The target is a NUDIX domain-containing protein from Natrialbaceae, possibly a single domain of it: MADQSVDDIGSSDTASRANAHAQASVRGLIEDDGRYLVLKHDMPSGPIWGVPGGRATVGENPRAAVAREVFEETRLEVDVGDPLEAFSYTWAGGEKGVVSVIFECTCVGGDLDIEANTDSSEPITAARWLEPDAVDDVPMEGALRRLIRNR

The starting design is a helical minibinder of 88 residues: GEEEREATENMIYLMDLMIWGYRKFVEENPNFYSSEAAEEFKEIFEDLAEQAKATLEEMEANGEEDTLLYKMLKKAYDEILKILEKLN

Backbone model:
Amino acid sequence: MADQSVDDIGSSDTASRANAHAQASVRGLIEDDGRYLVLKHDMPSGPIWGVPGGRATVGENPRAAVAREVFEETRLEVDVGDPLEAFSYTWAGGEKGVVSVIFECTCVGGDLDIEANTDSSEPITAARWLEPDAVDDVPMEGALRRLIRNR
Amino acid sequence: GEEEREATENMIYLMDLMIWGYRKFVEENPNFYSSEAAEEFKEIFEDLAEQAKATLEEMEANGEEDTLLYKMLKKAYDEILKILEKLN
């Protein structure tokens, strides 16, 4: 009976590598009148503020993905500019990694409405237009904090 | 077809973006190669290389090696392979 578990253990190196993956993510730093949009995400480890965006895959142009995710999460329409910054993090106890690229974005339309977002997998519970000198008011990733502070 | 061309163009755009991100990390982080970020980039590049290789092989089977699209994908693929050598 226990012979099957020994065979599974024998393939553990391959299984751990096959189960590990990292995802590319694209996000938008949206500027309006010298302020930058940040969104409160309720994560298992506590709330953290970030910028709108999501997974990037080979099936979609990355700039189009930024614009789509921004609209879905905020109802804002943006022009997507150049990439500004890249950062990396892990979650789920180190089992899932992310490389995220933040694009410069300019708001060109729409009215902010985070309540229209129906994606419950990353709940957005607040939004704030943050001035660069206020970046220490909320918890956020260091690379993002530094990017906004230096705007 | 047009859908296949757009999918390949989108793959190249993502590959170029990840190459850009890698170079920015290396430039800005003197300990990059011993960091968690290096492992995350390695995993992303391995996945992108596998997908690009499959597309290149399909294009080769269809006689498309002389197209601009093939040459662009091949260039990005070769650059990713060079990066992976550094990440091993």
């Amino acid at each position: 009976m226990a012979d099957q578990s020994v065979d599974d253990i024998g393939s553990s190196d391959t299984a751990s590598r096959a189960n590990a993956h990292a995802q590319a993510s694209v996000r938008g730093l949206i500027e309006d009148d010298g302020r930058y949009l940040v969104l409160k995400h309720d994560m298992p480890s506590g709330p953290i503020w970030g910028v709108p965006g999501g997974r990037a895959t080979v099936g979609e142009n990355p700039r189009a993905a930024v614009a789509r995710e921004v609209f879905e999460e905020t109802r804002l329409e943006v022009d997507v500019g150049d990439p500004l910054e890249a950062f990396s993090y892990t979650w789920a106890g180190g089992e899932k990694g992310v490389v995220s690229v933040i694009f410069e974005c300019t708001c060109v339309g729409g009215d902010l409405d985070i309540e229209a977002n129906t994606d419950s997998s990353e709940p957005i519970t607040a939004a704030r237009w943050l001035e660069p000198d206020a970046v220490d008011d909320v918890p956020m990733e260091g690379a993002l904090r530094r990017l906004i502070r230096n705007r | 077809g047009e859908e296949e061309r757009e999918a390949t163009e989108n793959m190249i755009y993502l590959m170029d973006l990840m190459i850009w991100g890698y170079r920015k990390f290396v430039e800005e982080n003197p300990n990059f190669y011993s960091s968690e970020a290096a492992e995350e980039f390695k995993e992303i590049f391995e996945d992108l290389a596998e997908q690009a290789k499959a597309t290149l092989e399909e294009m080769e089977a269809n006689g498309e090696e002389d197209t601009l699209l093939y040459k662009m994908l091949k260039k990005a693929y070769d650059e990713i392979l060079k990066i992976l050598e550094k990440l091993n």

The site is largely a β-sheet surface, formed by target residues His21 to Ala24, Val26, Leu84 to Thr90, Gly97 to Val99, Val101 and Phe103. It is bordered by Ala20, Pro83 and the loop from Ala56 to Asn61, which leads into a helix at Pro62. The binder lays its first two helices across this surface. All structures and effects on binding described here are computed, and none is measured in a laboratory. Each step alters the parent sequence, the best design up to that point, and is judged against it. Residues belong to the binder unless assigned to the target.

The first step is Asp16Lys, at a position in helix 1 with no steady target contact. The prediction is that binding goes up, and the replacement enters the parent sequence. Lys16 makes no steady contact either, although Glu40 gains a hydrogen bond to target Ser88. Any benefit is therefore probably indirect.

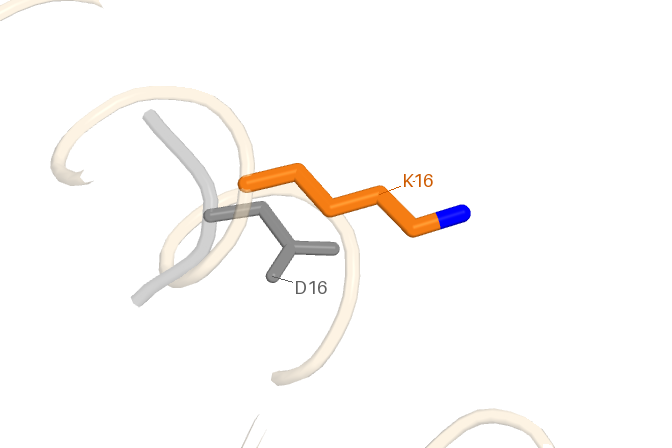
Asp16Lys, with no target residue near enough to draw; close-ups show the old side chain in gray, the new one in orange and target residues in blue. Dashes in these pictures mark polar contacts in a single prediction; the text goes by what most predictions agree on, which may be fewer bonds.

Lys24Tyr replaces a helix 1 lysine that packs against target Glu85 and forms a salt bridge with it. The modelled result is far weaker binding, and the lysine stays. The variant cannot be placed on the target with confidence, plausibly because a neutral ring cannot supply the charge that pairs with the glutamate.

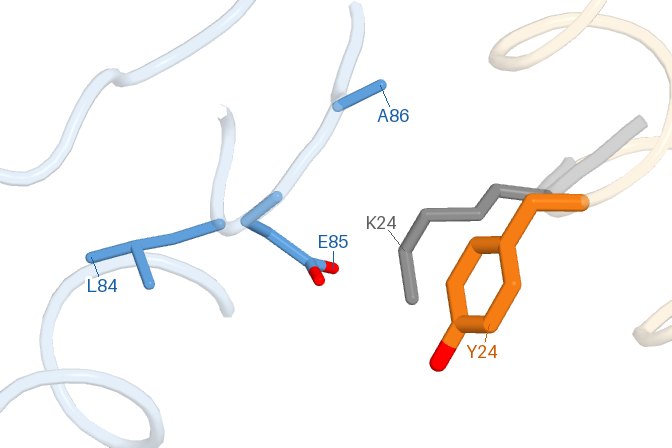
Lys24Tyr, overlaid on the parent pose beside target Leu84, Glu85 and Ala86.

Lys24Ala shortens the same partner of target Glu85 to a methyl group. This is predicted to be highly detrimental and is discarded. Ala24 has no steady contact, and Glu43 loses its packing on target Ala22. Since a large and a small neutral residue both fare badly, the likely common cause is the missing salt bridge.

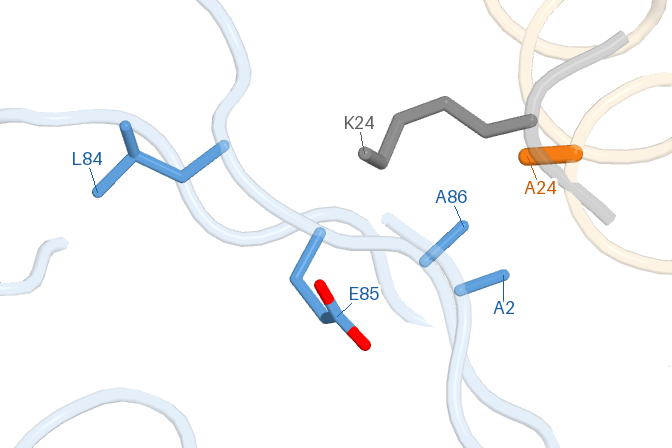
Lys24Ala near target Leu84, Glu85 and Ala86.

Leu14Met and Leu17Tyr are made together in helix 1. Leu14 rests on target Ala56, Thr57, Val58 and Pro62, and Leu17 on target Pro62, Pro83, Val101 and Phe103. Predicted binding goes down, so both leucines remain. Met14 keeps only target Pro62, while Tyr17 gives up target Val101 and hydrogen-bonds to target Arg63. Met11 also leaves target Val58. The new polar contact apparently cannot repay the lost packing, though neither replacement can be blamed alone.

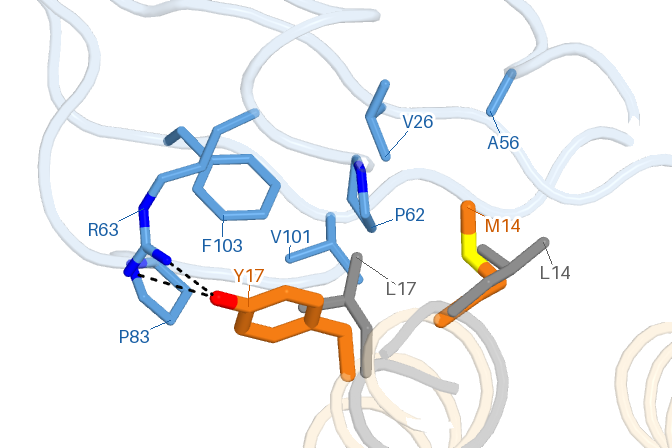
Leu14Met and Leu17Tyr among target Ala56, Pro62, Arg63, Pro83, Val101 and Phe103.

Ser35Ala alters a loop residue that has no lasting contact with the target. It leaves computed binding essentially unaltered and is not adopted. The alanine is equally uninvolved, as suits a position outside the interface.

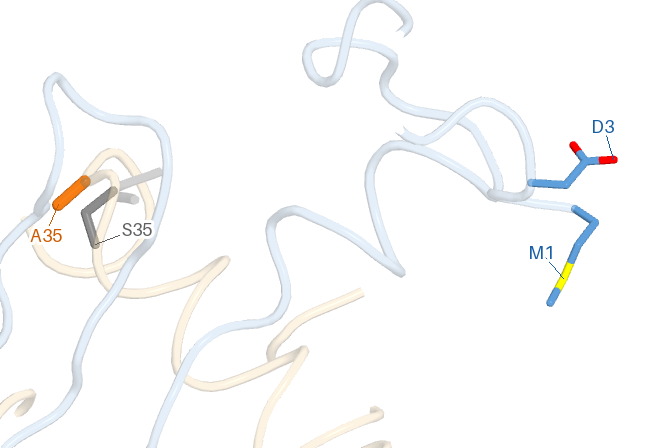
Ser35Ala with target Met1 and Asp3.

Glu43Arg reverses the charge of a helix 2 residue that packs on target Ala22 and hydrogen-bonds to its backbone. The replacement is predicted to be about neutral, and the parent sequence stands. Arg43 keeps the packing without the bond. Nearby, Glu40 loses its bond to target Ser88 but packs on target Thr90, to which Glu36 now hydrogen-bonds. These gains and losses may cancel.

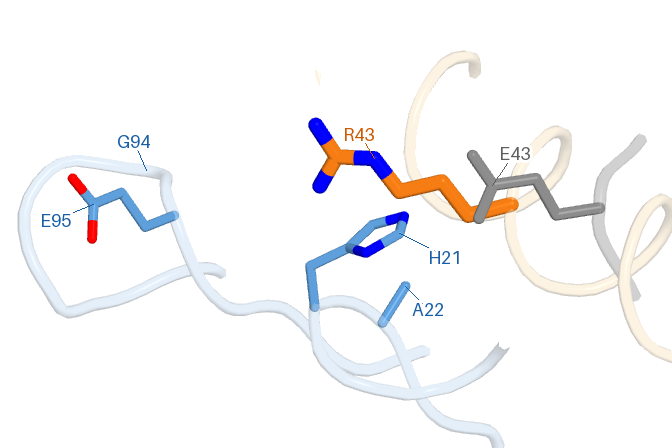
Glu43Arg near target His21, Ala22, Gly94 and Glu95.

The next step pairs Phe41Arg with Leu48Ile in helix 2, where Phe41 packs on target Val99 and Leu48 only grazes target Val58. Expected binding falls steeply, and the pair is rejected. No reliable pose emerges. A charge forced against a valine is the more obvious suspect, but the isoleucine may contribute.

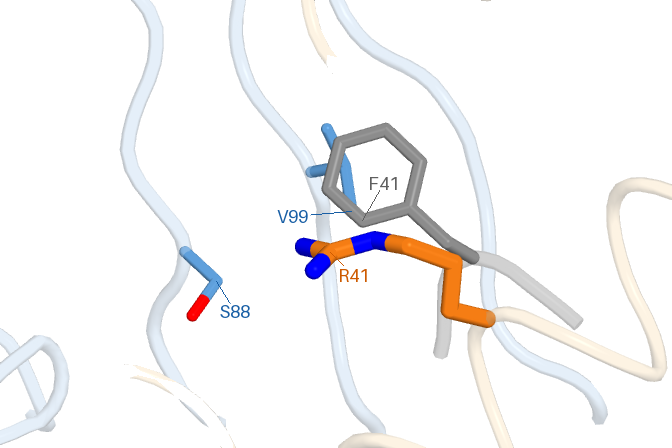
Phe41Arg, overlaid on the parent pose beside target Ser88 and Val99.

Asn29Asp adds a negative charge at a loop position with no steady target contact. It produces tighter predicted binding and joins the parent sequence. Asp29 also stays free of the target, so the contacts do not explain the gain.

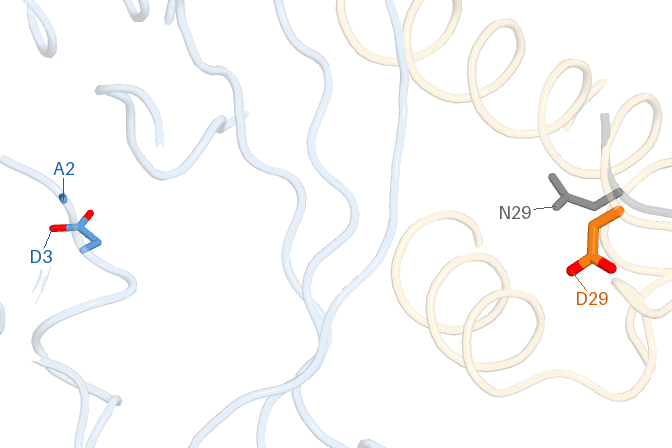
Asn29Asp with target Ala2 and Asp3.

Asn10His and Leu14Ser both lie in helix 1. Asn10 packs on target Glu60 and Asn61, while Leu14 covers target Ala56 to Val58 and Pro62. The pair is predicted to harm binding severely and is dropped. The complex has no dependable arrangement. A small polar serine probably cannot fill the leucine's place, although its effect is not separated from that of the histidine.

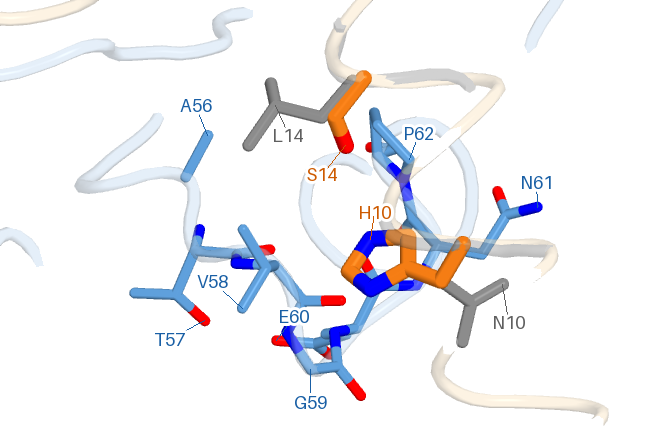
Asn10His and Leu14Ser, overlaid on the parent pose along target Ala56 to Pro62.

Glu43Leu is combined with Ile44Trp in helix 2. Glu43 bonds to the backbone of target Ala22, and Ile44 sits on target Ala22, Gln23, Ala24 and Val99. Modelled binding drops sharply, and neither is kept. Leu43 scarcely reaches target Ala22, Trp44 loses target Gln23, and Leu14 slips off target Ala56 and Thr57. Because Glu43Arg sheds the same hydrogen bond at little predicted cost, suspicion falls more on the bulky tryptophan, which may shift the binder.

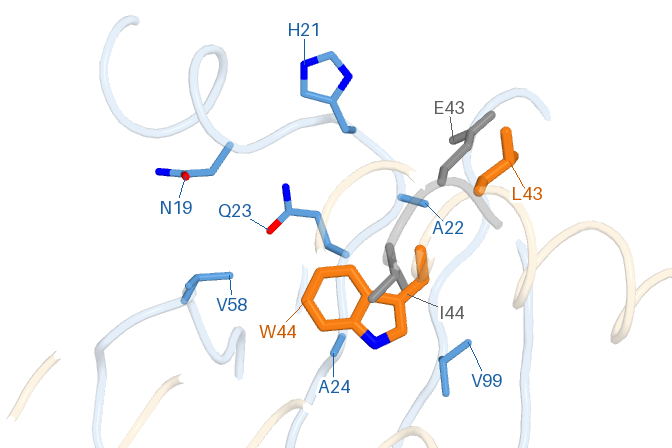
Glu43Leu and Ile44Trp against target His21 to Ala24, Val58 and Val99.

Tyr13Glu and Glu39Leu involve both helices. In the current parent, Tyr13 packs on target Pro62 and Arg63 and hydrogen-bonds to the latter, while Glu39 touches target Ala18. The outcome is stronger computed binding, and both are carried forward. Glu13 retains only target Pro62, and Leu39 has no steady contact. Elsewhere, Trp20 gains packing on target Val101 and Ile44 loses target Ala24. The binder may settle more favorably, but the contacts give no clear explanation.

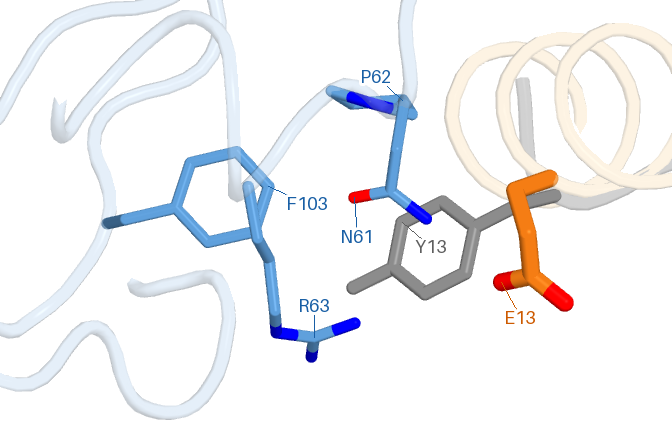
Tyr13Glu beside target Asn61, Pro62, Arg63 and Phe103.

Phe41Trp enlarges the ring that lies on target Val99. It is predicted to be detrimental, so phenylalanine is retained. Trp41 still packs on that valine, and Ile44 regains target Ala24, so lost contacts do not account for the result. The space may simply suit the smaller, wholly nonpolar ring.

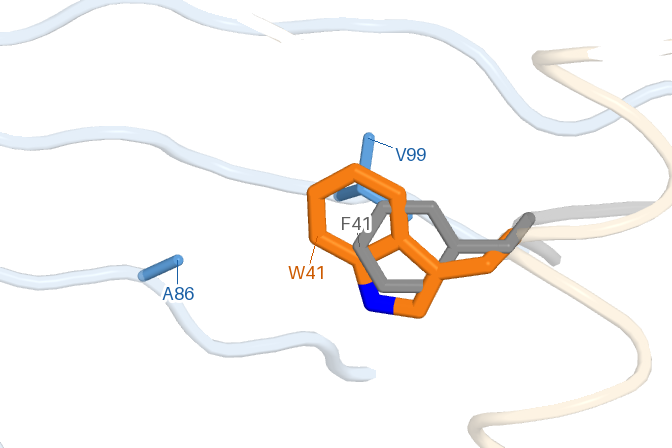
Phe41Trp beside target Ala86 and Val99.

Met11Gly and Trp20Ile are introduced together in helix 1. Met11 packs on target Val58, and Trp20 spans target Pro83, Leu84, Glu85 and Val101. Predicted binding declines greatly, and the parent is unchanged. Gly11 makes a backbone-to-backbone hydrogen bond with target Val58, but Ile20 has no stable contact. Isoleucine seems too short to replace the broad indole, and glycine may also loosen the helix.

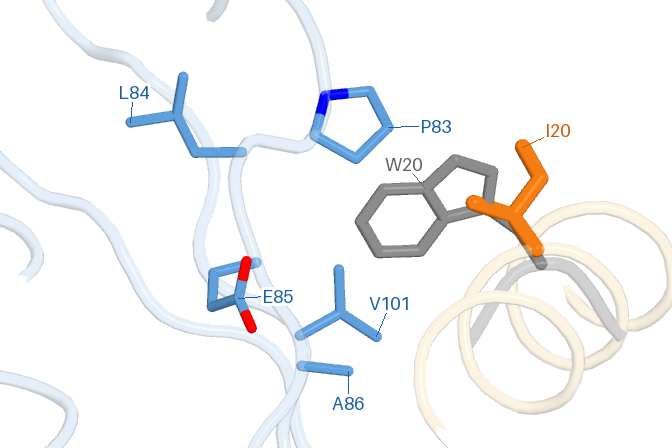
Trp20Ile near target Pro83 to Ala86 and Val101.

Trp20Gln changes that same tryptophan, this time alongside Gln51Arg, at a helix 2 residue that packs on target Val58. The pair yields much weaker modelled binding and is set aside. Arg51 preserves its contact, whereas Gln20 holds only target Pro83. Both variants lacking the tryptophan lose most or all of its packing, which suggests that the large ring matters, though neither isolates it.

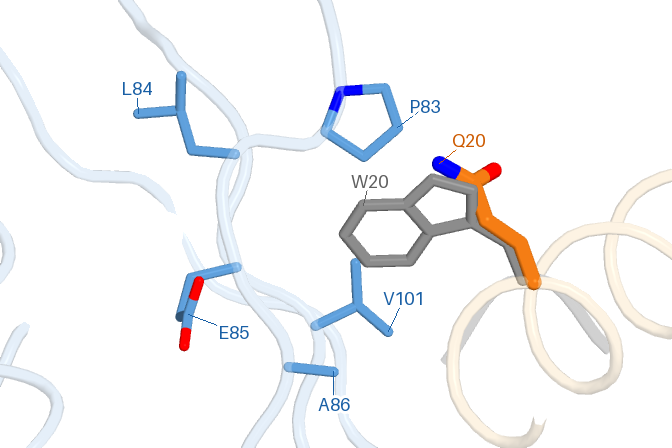
Trp20Gln near target Pro83 to Ala86 and Val101.

Asn10Ile accompanies Phe25Leu in helix 1. Asn10 now hydrogen-bonds to the backbone of target Gly59 and Asn61, and Phe25 lies along target Ala86, Phe87 and Ser88. Together they are expected to be very damaging to binding, and both are left behind. Ile10 packs on the target loop but its side chain cannot form those bonds, and Leu25 falls short of target Ser88. Met11, Glu13 and Leu14 also lose contacts, suggesting a looser hold along the helix.

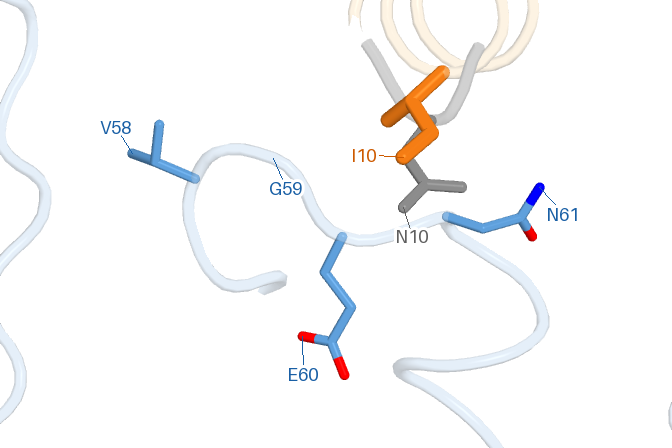
Asn10Ile beside target Val58 to Asn61.

Leu48Lys places a charge where the leucine lightly brushes target Val58. Computed binding goes down, and the leucine stays. Lys48 makes no steady contact. Asn10 and Glu13 gain hydrogen bonds to target Asn61, and Glu13 a salt bridge to target Arg63, but Met11 leaves target Val58 and Leu14 leaves target Ala56 and Thr57. Leu48 may thus support the nonpolar packing of its neighbors.

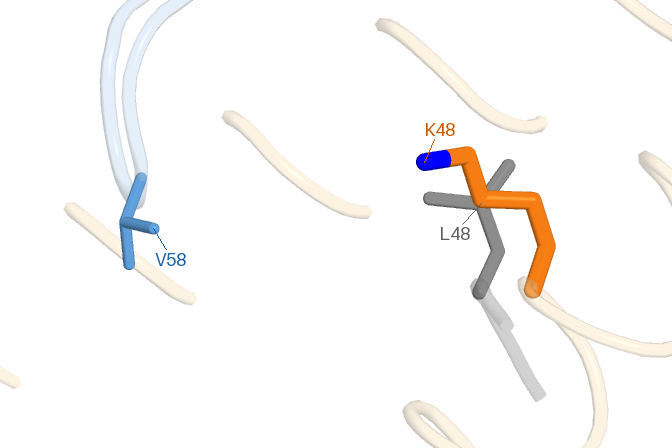
Leu48Lys beside target Val58.

Gly21Ala in helix 1 is paired with Glu40Leu in helix 2. Gly21 hardly meets target Ala86, while Glu40 packs on target Ala22 and Gly97. The prediction is tighter binding, and both enter the parent sequence. Ala21 lightly touches target Ala86, Val99 and Val101. Leu40 keeps the earlier contacts and adds target Thr90, to which Glu36 gains a hydrogen bond. Alanine may steady the helix, and leucine may suit this uncharged patch, but their shares cannot be separated.

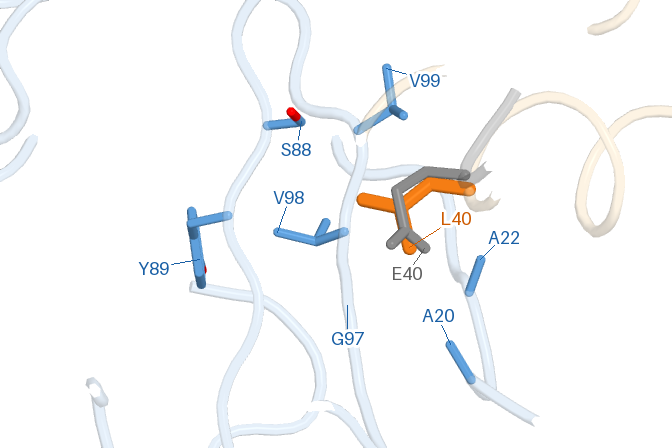
Glu40Leu near target Ala22, Ser88, Tyr89 and Gly97 to Val99.

The best design carries Tyr13Glu, Asp16Lys, Gly21Ala, Asn29Asp, Glu39Leu and Glu40Leu. It has a confidently modelled interface and is predicted to bind far better than the starting design: GEEEREATENMIELMKLMIWAYRKFVEEDPNFYSSEAALLFKEIFEDLAEQAKATLEEMEANGEEDTLLYKMLKKAYDEILKILEKLN

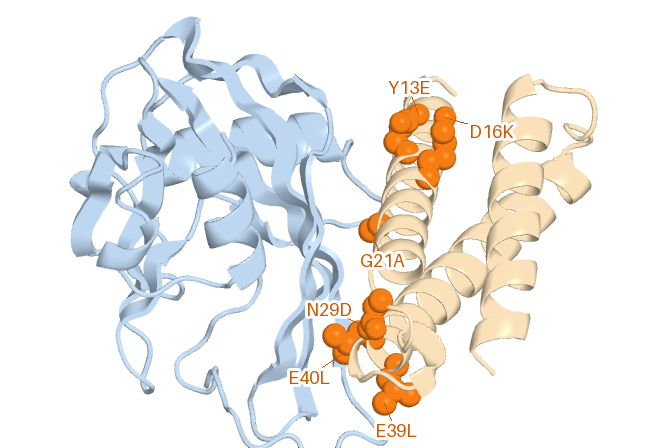
The final complex, with the target in pale blue, the binder in pale orange and side chains that differ from the start as orange spheres.

Against this target, the predictions favor a nonpolar binder face with a few well-placed polar groups. The clearest requirement is a positive side chain, here Lys24, opposite target Glu85. Phe41 suits target Val99 better than a larger ring, and Leu48 is preferred to lysine. Evidence from paired replacements supports Leu14 and Leu17 around target Pro62, a broad aromatic at position 20 over target Pro83 to Glu85, Phe25 along the adjoining strand, a compact Ile44, and Asn10 bonding to the target loop backbone. Ala21 and Leu40 are favored together, while positions 35 and 43 tolerate the single changes tried. The predictions discourage removing the salt bridge, shrinking the main nonpolar side chains, crowding the sheet with extra bulk, and trading nonpolar packing for peripheral polar contacts.